The target was a polyketide cyclase from Eubacteriales, with this sequence: MKKFEAQVSLMTGKSDKEIWDIWTDIANWTKWDDSTKVEIDGAFQVGSTIRCHTEGDDEPRCMTIVSVKENEEFTDQTVLPFGKITTSHIIKSFEGNIQVTHKIVAEMNDDMAAMFGTEIFPHIQSGIFEALNRLINL

The starting nanobody (VHH), numbered sequentially like the target, was: QVQLVESGGGLVQAGGSLRLSCAASGSDEIMDLMGWYRQAPGKQRDFLAVILSSGSTAYADSVKGRFTISRDNAKNTAYLQMNSLKVEDTAVYYCAAALRLADLIDYWGQGTQVTVSS

Predicted starting complex, target first:
């Protein structure tokens, strides 16, 4: 089992509630994420599936919510044939300011690890700074 | 819409060879990733081989040296050459593909049966 991580943390003048409202407003993720349409199959809660559609693809990426702490964090997971992608979204206070973190962790078997680290994971994580920067500037 | 169609499966004697094909249709773009998996009865689906549009490849240790993955980007098709087949290679073989690596969208074929007799 090999593990790959990337994260971005940005400071914002927005409140924790404002960030939480942006994260939980699934249909409007397209304002900061590169998806063309985003849906959720129920309430924003553990066990619900978020479906992200991308231009040109017929099928959405399905992410299952696995952790929710209102105004603090939520985490989702995508299970793939070669591994698992876990995305954490975290709010922390530092000296009265709000820090927002998006973190991606990819886990896969050793057979693909070298190719994945070189050829695949850079693409998976390539947009996380720009997406988070758009989010905090909404 | 992207569809993956596997072909080339069938019955073969141990020690023999088969070549599987997987044609991707319904997209003007080539697949960034194409790969092969298999599932024997009562078992989980196992990774075998993957090839990127760049030509880079990776293999499961269980098939290294016996199986070779290749692709023809002009036909949007991947191939799995299987040599020195063993009875334990008997399974349904599935093609998988991702249009874009960053989106991690996986498409699956319906599968093709490979049966290796002793």
């Amino acid at each position: 089992m090999k593990k790959f991580e990337a994260q971005v943390s940005l400071m914002t003048g927005k409140s924790d509630k404002e960030i939480w409202d942006i994260w939980t407003d699934i249909a409007n993720w397209t304002k900061w994420d590169d998806s063309t349409k985003v849906e959720i199959d129920g309430a924003f809660q553990v066990g619900s599936t978020i479906r992200c559609h991308t231009e040109g693809d017929d099928e959405p990426r399905c992410m299952t919510i696995v952790s929710v702490k209102e105004n603090e964090e939520f985490t989702d997971q995508t299970v793939l044939p070669f591994g698992k992608i876990t995305t954490s979204h975290i709010i922390k206070s530092f000296e009265g300011n709000i820090q927002v973190t998006h973190k991606i962790v990819a886990e896969m078997n050793d057979d693909m690890a070298a190719m994945f680290g070189t050829e695949i994971f850079p693409h998976i994580q390539s947009g996380i700074f720009e997406a988070l920067n758009r989010l905090i500037n909404l | 819409q992207v569809q993956l169609v596997e072909s080339g499966g069938g019955l073969v004697q141990a020690g023999g060879s088969l070549r599987l094909s997987c044609a991707a249709s319904g997209s003007d773009e080539i697949m960034d990733l194409m790969g092969w998996y298999r599932q024997a009865p009562g078992k989980q689906r196992d990774f075998l081989a993957v090839i990127l549009s760049s030509g880079s490849t990776a293999y499961a240790d269980s098939v290294k040296g016996r199986f070779t993955i290749s692709r023809d980007n002009a036909k949007n098709t991947a191939y799995l050459q299987m040599n020195s087949l063993k009875v334990e290679d008997t399974a349904v073989y599935y093609c998988a593909a991702a249009l874009r690596l960053a989106d991690l969208i996986d498409y699956w074929g319906q599968g093709t049966q490979v049966t290796v007799s002793s």

All structures and binding effects were computational predictions, not experimental measurements.

The first trial combined Thr57Lys in CDR2 with Ile105Ala in CDR3, and was predicted to give a poorer binder than the starting design, which remained the baseline. Binder Ile105 had rested against Asp57 and Glu59 in an acidic target loop, which alanine only grazed. Position 57 made marginal contact with target Met115 as either residue. The smaller side chain at 105 was a plausible cause, although the substitutions were not separated.

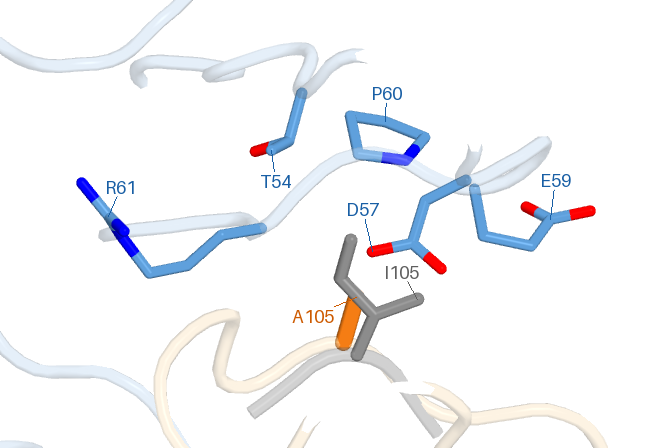
Ile105Ala near target Asp57, Glu59, Pro60 and Arg61, with the old side chain in gray, the new one in orange and target residues in blue. Here and below, any dashes link polar atoms that lie close in one sampled model; the text counts only contacts that most of the models share.

In the second trial, Thr57Ile likely won on binding, and it entered the baseline. Like threonine, isoleucine only brushed target Met115, so its own contacts did not explain the gain. Elsewhere, binder Asp103 acquired a hydrogen bond to target Thr54.

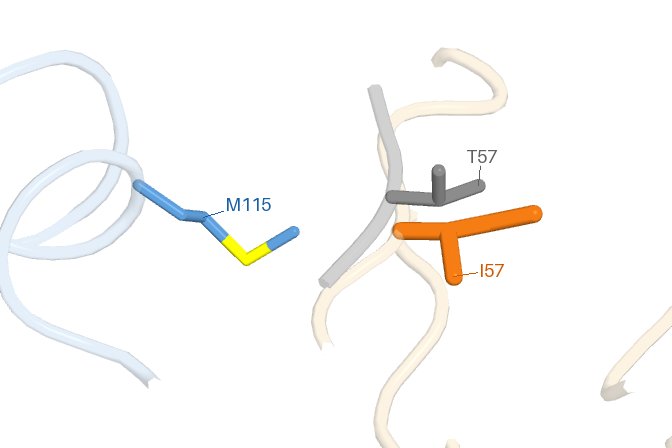
Thr57Ile beside target Met115.

With Ile105Lys, the third trial was expected to underperform the baseline by a wide margin, and it was discarded. Isoleucine had lain against target Asp57, Glu59, Pro60 and Arg61. Although a positive charge might seem suited to this acidic stretch, the variant could not be placed reliably on the target, leaving no new contacts to interpret.

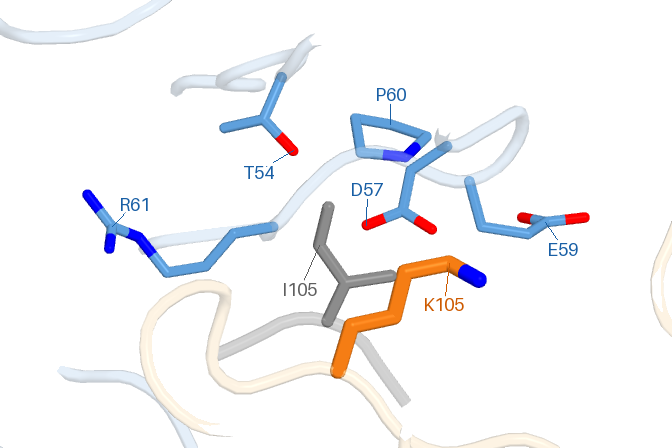
Ile105Lys with target Thr54, Asp57, Glu59, Pro60 and Arg61.

The fourth trial paired Leu99Met and Leu104Arg in CDR3. Modelling indicated severely impaired binding, with no dependable binding position, and neither was kept. Binder Leu99 had contacted target Asp57, while Leu104 had sat among target Arg61, Leu80, Ile85 and Ile124. Forcing a charge into this largely hydrophobic site, beside another arginine, was the more plausible cause.

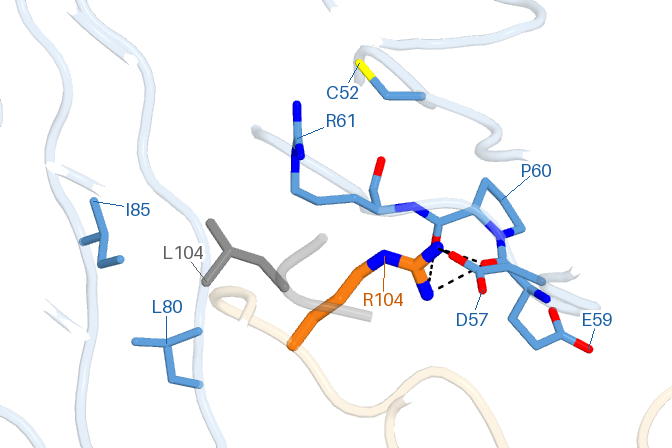
Leu104Arg with target Asp57, Glu59, Arg61, Leu80 and Ile85.

Asp103Asn and Asp106Ser, in the fifth trial, were predicted to produce a better binder, and both were carried forward. Binder Asp103 had hydrogen-bonded to target Thr54 but lay close to the like charge of target Asp57. Asparagine kept that bond and also bonded to Asp57. Position 106 exchanged contact with target Pro81 for Glu59. Removing negative charge beside the acidic loop probably helped, though the share of each substitution was unresolved.

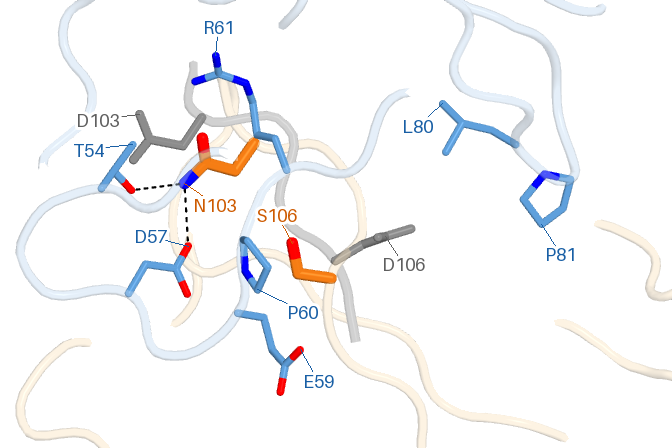
Asp103Asn and Asp106Ser with target Thr54, Asp57, Glu59 and Pro81.

The sixth trial applied Ile105Lys to this new baseline, where it likely lost on binding and was not adopted. Isoleucine now lay against target Phe82, whereas lysine touched target Glu59 without forming a salt bridge. Binder Val2 and Tyr107 also lost hydrogen bonds to target Asp58. The lysine apparently disturbed the hold on the loop without a compensating charge pair.

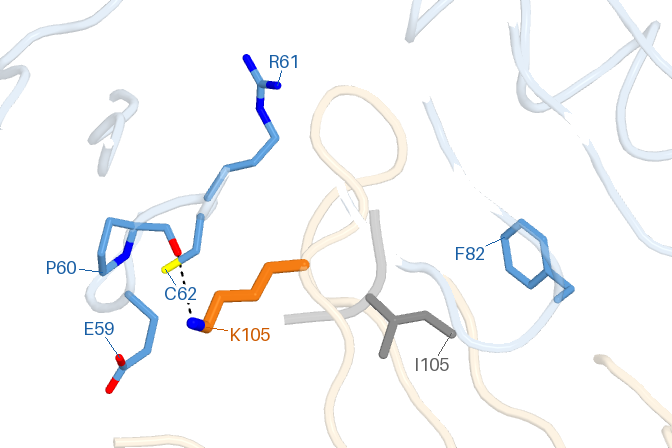
Ile105Lys with target Glu59, Pro60, Arg61 and Phe82.

With Ser106Phe, the seventh trial was expected to track the baseline closely, and serine was retained. The ring left target Glu59 for a hydrophobic patch formed by target Leu80, Pro81 and Phe82. That chemical match may have been offset elsewhere, since binder Leu101 lost contact with target His123 and binder Asp61 lost a backbone hydrogen bond with target Asp111.

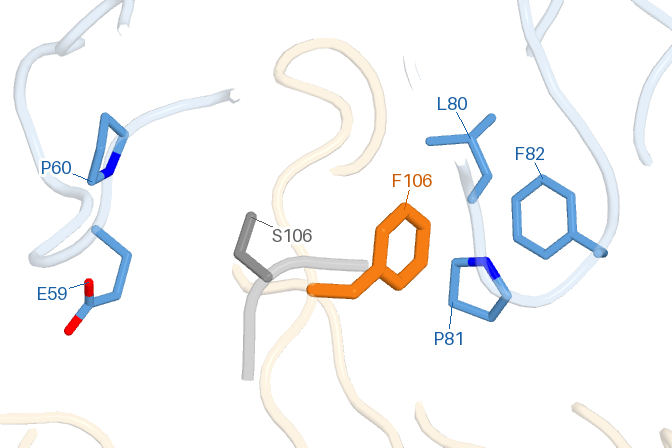
Ser106Phe with target Glu59, Leu80, Pro81 and Phe82.

For Ala102Asp with Ile105Lys, the eighth trial, the computed result was greatly impaired binding, and the baseline stood. Binder Asp102 kept alanine's contact with target His123 but approached the like charge of target Asp34. Lys105 traded target Phe82 for Glu59 and Pro60, again without a salt bridge, and binder Val2 and Arg100 lost hydrogen bonds to the acidic loop. The deficit exceeded that of Ile105Lys alone, suggesting that the aspartate added a repulsive cost in this arrangement.

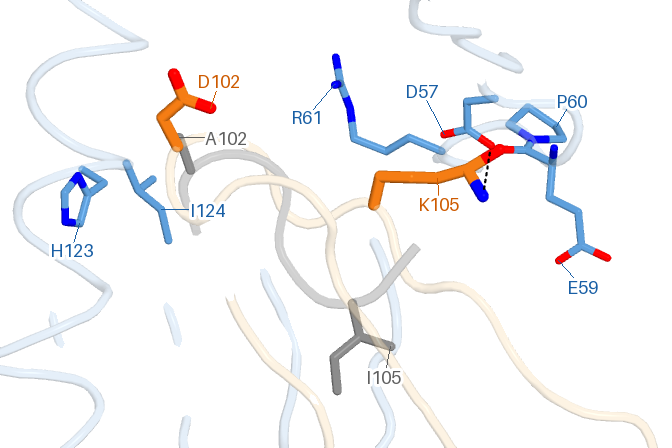
Ile105Lys and Ala102Asp with target Asp57, Glu59, Pro60 and His123, the old binder being overlaid on the new pose.

The ninth trial, Ser56Phe with Tyr59Met in CDR2, was predicted to leave a much poorer binder and was rejected. Binder Ser56 had hydrogen-bonded to target Glu119, which phenylalanine could not do, and both new residues merely skimmed target Asp111. Binder Val50 and Ala58 lost target Met115, and binder Leu52 lost Glu119. The bulky ring may have pushed CDR2 away from this target helix.

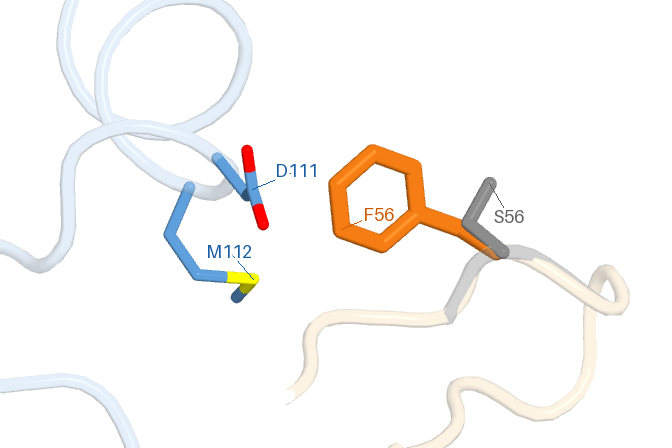
Ser56Phe with target Asp111 and Met112, the old binder being overlaid on the new pose.

In the tenth trial, Asn103Ile likely lost heavily on binding, so asparagine stayed. Isoleucine still touched target Thr54 but gave up the hydrogen bonds to Thr54 and Asp57. As the only substitution, it pointed to a need for polar bonding at this position.

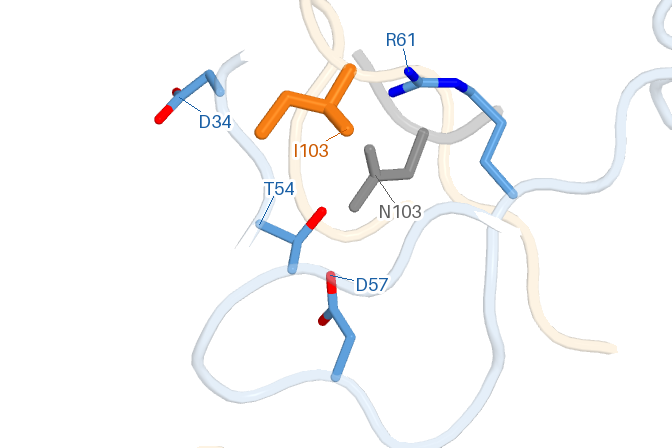
Asn103Ile with target Asp34, Thr54, Asp57 and Arg61.

With Ile57Tyr and Asn103His, the eleventh trial was expected to fall short of the baseline, and neither was retained. Binder position 57 remained at the fringe of target Met115. His103 kept a hydrogen bond to target Asp57 but not to Thr54, and binder Tyr107 lost its bond to the backbone of target Asp58. Histidine appeared to be only a partial replacement for asparagine, although the tyrosine substitution could also have contributed.

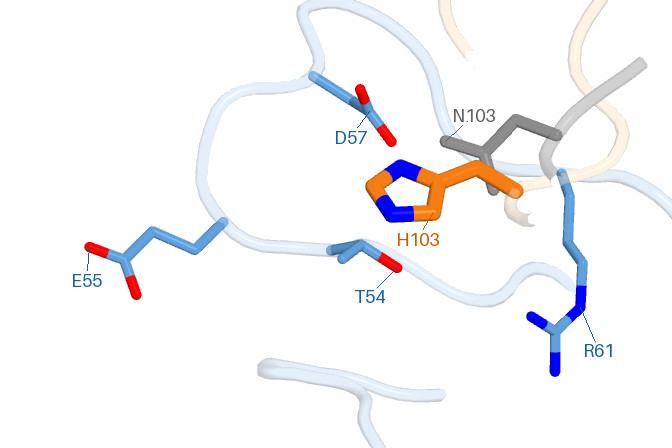
Asn103His with target Thr54, Glu55, Asp57 and Arg61.

The twelfth trial combined Leu52Tyr in CDR2 with Ala102Pro in CDR3. Modelled binding was sharply impaired, with no trustworthy complex, and the baseline was unchanged. Binder Leu52 had fitted against target Met115 and Glu119, and Ala102 against target His123. Tyrosine may have crowded the target helix, or proline may have distorted the CDR3 backbone.

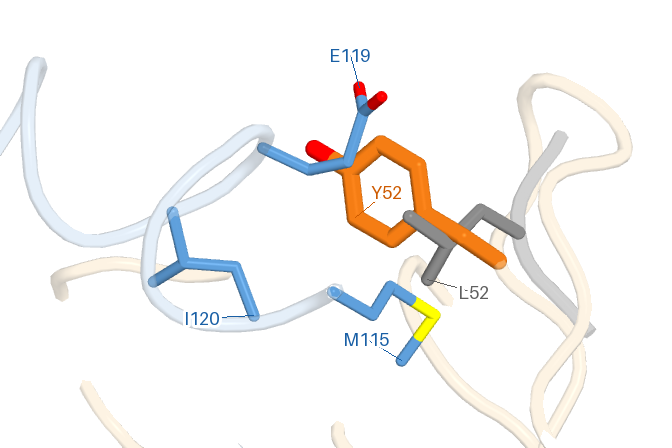
Leu52Tyr with target Met115, Glu119 and Ile120.

Val50Met in CDR2 and Tyr107Lys in CDR3, the thirteenth trial, were predicted to yield a far poorer binder and were dropped. Methionine preserved valine's contacts with target Met112 and Met115. Binder Tyr107, however, had hydrogen-bonded to target Asp57 and to the backbone of Asp58 and Glu59, whereas lysine scarcely reached the loop. Losing these bonds probably mattered most, and a complementary charge did not replace them.

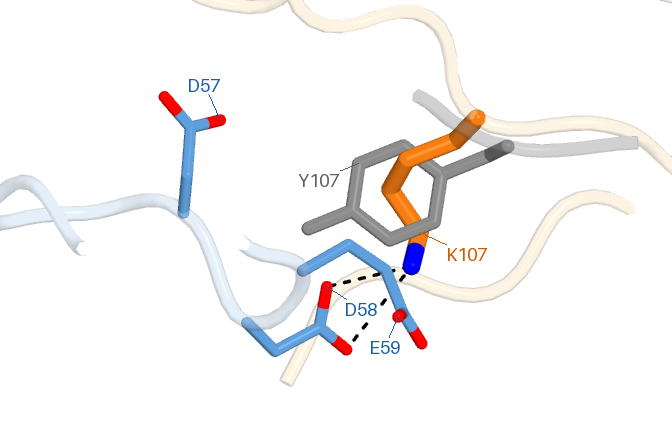
Tyr107Lys with target Asp57, Asp58 and Glu59.

In the fourteenth trial, Ala102Asp, Ile105Lys and Ser106Met together likely won on binding, and all three joined the baseline. Met106 moved from serine's partner, target Glu59, to target Pro81 and Phe82. Lys105 left Phe82, lay along target Asp57, Glu59, Pro60 and Arg61, and now formed a salt bridge with Glu59. Asp102 kept target His123 without the close approach to Asp34, and binder Asn103 gained a hydrogen bond to target Arg61.

Only Ser106Met distinguished this design from that of the eighth trial, so it accounted for the reversal in this background. Methionine may have anchored CDR3 on the hydrophobic patch and thereby positioned the lysine, but it was never tested alone.

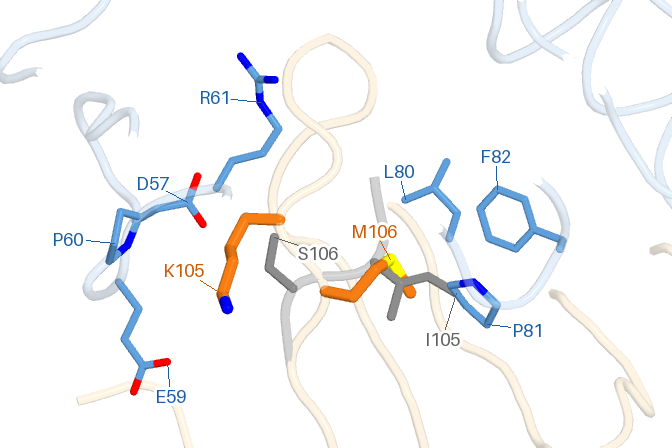
Ile105Lys and Ser106Met with target Asp57, Glu59, Arg61, Pro81 and Phe82, the old binder being overlaid on the new pose.

With Leu101Val and Asn103Leu, the fifteenth trial was expected to underperform the baseline greatly, and it was set aside. Binder position 101 shifted from target His123 to Ile120. Leu103 touched target Thr54 and Asp57 but forfeited the hydrogen bonds to Thr54, Asp57 and Arg61. This echoed the result for isoleucine at 103, although the valine may have added to the loss.

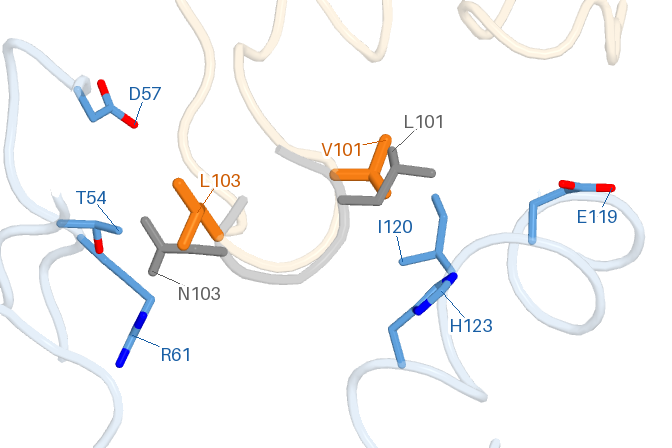
Asn103Leu and Leu101Val with target Thr54, Asp57, Arg61, Ile120 and His123.

For Asp32Lys and Leu33Met in CDR1, the sixteenth trial, modelling indicated improved binding, and the pair was adopted. Binder Met33 kept leucine's contact with target Phe82 and also reached target Ile120. Position 32 made no persistent contact before or after. Either the extended hydrophobic contact or a more positive charge facing an acidic target could have been responsible.

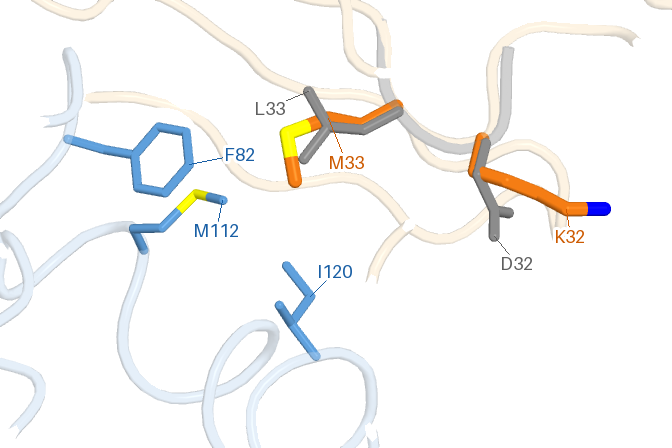
Leu33Met and Asp32Lys with target Phe82, Met112 and Ile120.

The seventeenth trial combined Met33Leu, Asn103Trp and Tyr107Arg. It was predicted to give a poorer binder and was not kept. Binder Leu33 lost target Phe82 and only grazed Ile120. Trp103 spread over target Cys52, His53, Thr54 and Arg61 but lacked asparagine's hydrogen bonds. Arg107 formed a salt bridge with target Asp57 in place of tyrosine's bonds to Asp57 and Asp58. The new contacts seemingly compensated only in part, and no single substitution could be blamed.

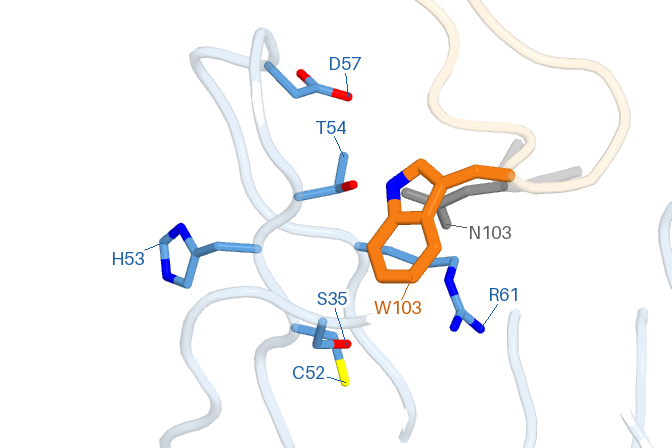
Asn103Trp with target Cys52, His53, Thr54 and Arg61.

In the eighteenth trial, Tyr59Ser, Asp102Trp and Met106Trp likely lost on binding by a wide margin and were rejected. Each kept its predecessor's target partners: a faint touch of Asp111 at position 59, His123 at 102, and Pro81 and Phe82 at 106. Elsewhere, binder Met33 lost target Phe82, and binder Ser56 and Asp61 lost hydrogen bonds with target Glu119 and Asp111. The tryptophans may have displaced the binder, though an effect of Tyr59Ser was not excluded.

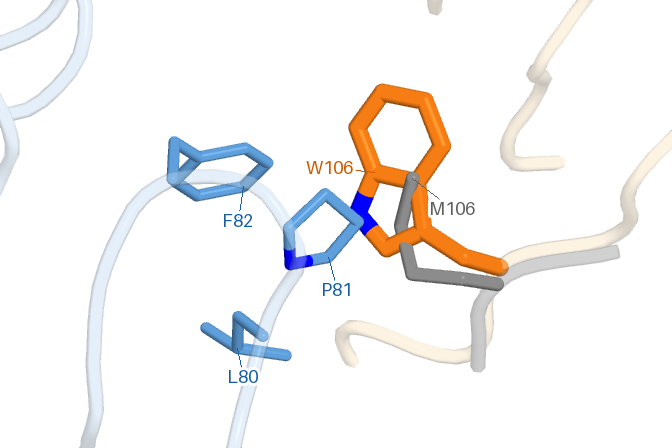
Met106Trp with target Leu80, Pro81 and Phe82.

The best design came from the sixteenth trial and was predicted to bind far better than the start, through a confidently modelled interface. It carried Asp32Lys, Leu33Met, Thr57Ile, Ala102Asp, Asp103Asn, Ile105Lys and Asp106Met.

Its sequence was: QVQLVESGGGLVQAGGSLRLSCAASGSDEIMKMMGWYRQAPGKQRDFLAVILSSGSIAYADSVKGRFTISRDNAKNTAYLQMNSLKVEDTAVYYCAAALRLDNLKMYWGQGTQVTVSS

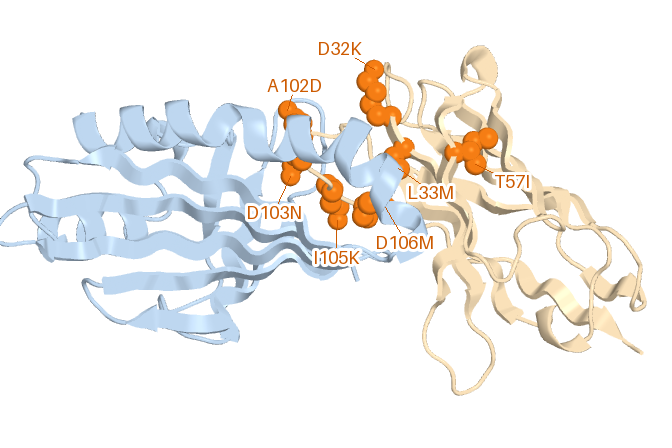
The final complex, with the target in pale blue, the binder in pale orange and side chains differing from the start as orange spheres.

Overall, the predictions favored a binder that met the target's loop from Thr54 to Arg61 with well-placed hydrogen bonds. These came from a small neutral amide at binder position 103, tyrosine at 107, Arg100 and the N-terminal backbone. Lysine at 105 was favored only alongside Met106, when it paired with target Glu59.

The target's nonpolar surface was best matched by aliphatic binder side chains: Leu104 against Leu80, Phe82 and Ile124, Met106 against Pro81 and Phe82, and Met33 between Phe82 and Ile120. Along the target's helical stretch, binder Phe47, Val50, Leu52 and Ala58 covered Met112 and Met115, Ser56 bonded to Glu119, and Leu101 and Asp102 touched His123. Isoleucine was preferred to threonine at binder position 57, for reasons the contacts did not reveal.

The predictions argued against replacing Asn103 with a hydrophobic residue and, less firmly because other substitutions accompanied them, against a charge at 104, basic residues at 107, aromatic rings at 52 or 56, and tryptophans at 102 and 106. Despite the target's acidity, they did not favor adding positive charge at the interface unless the surrounding residues held it in place.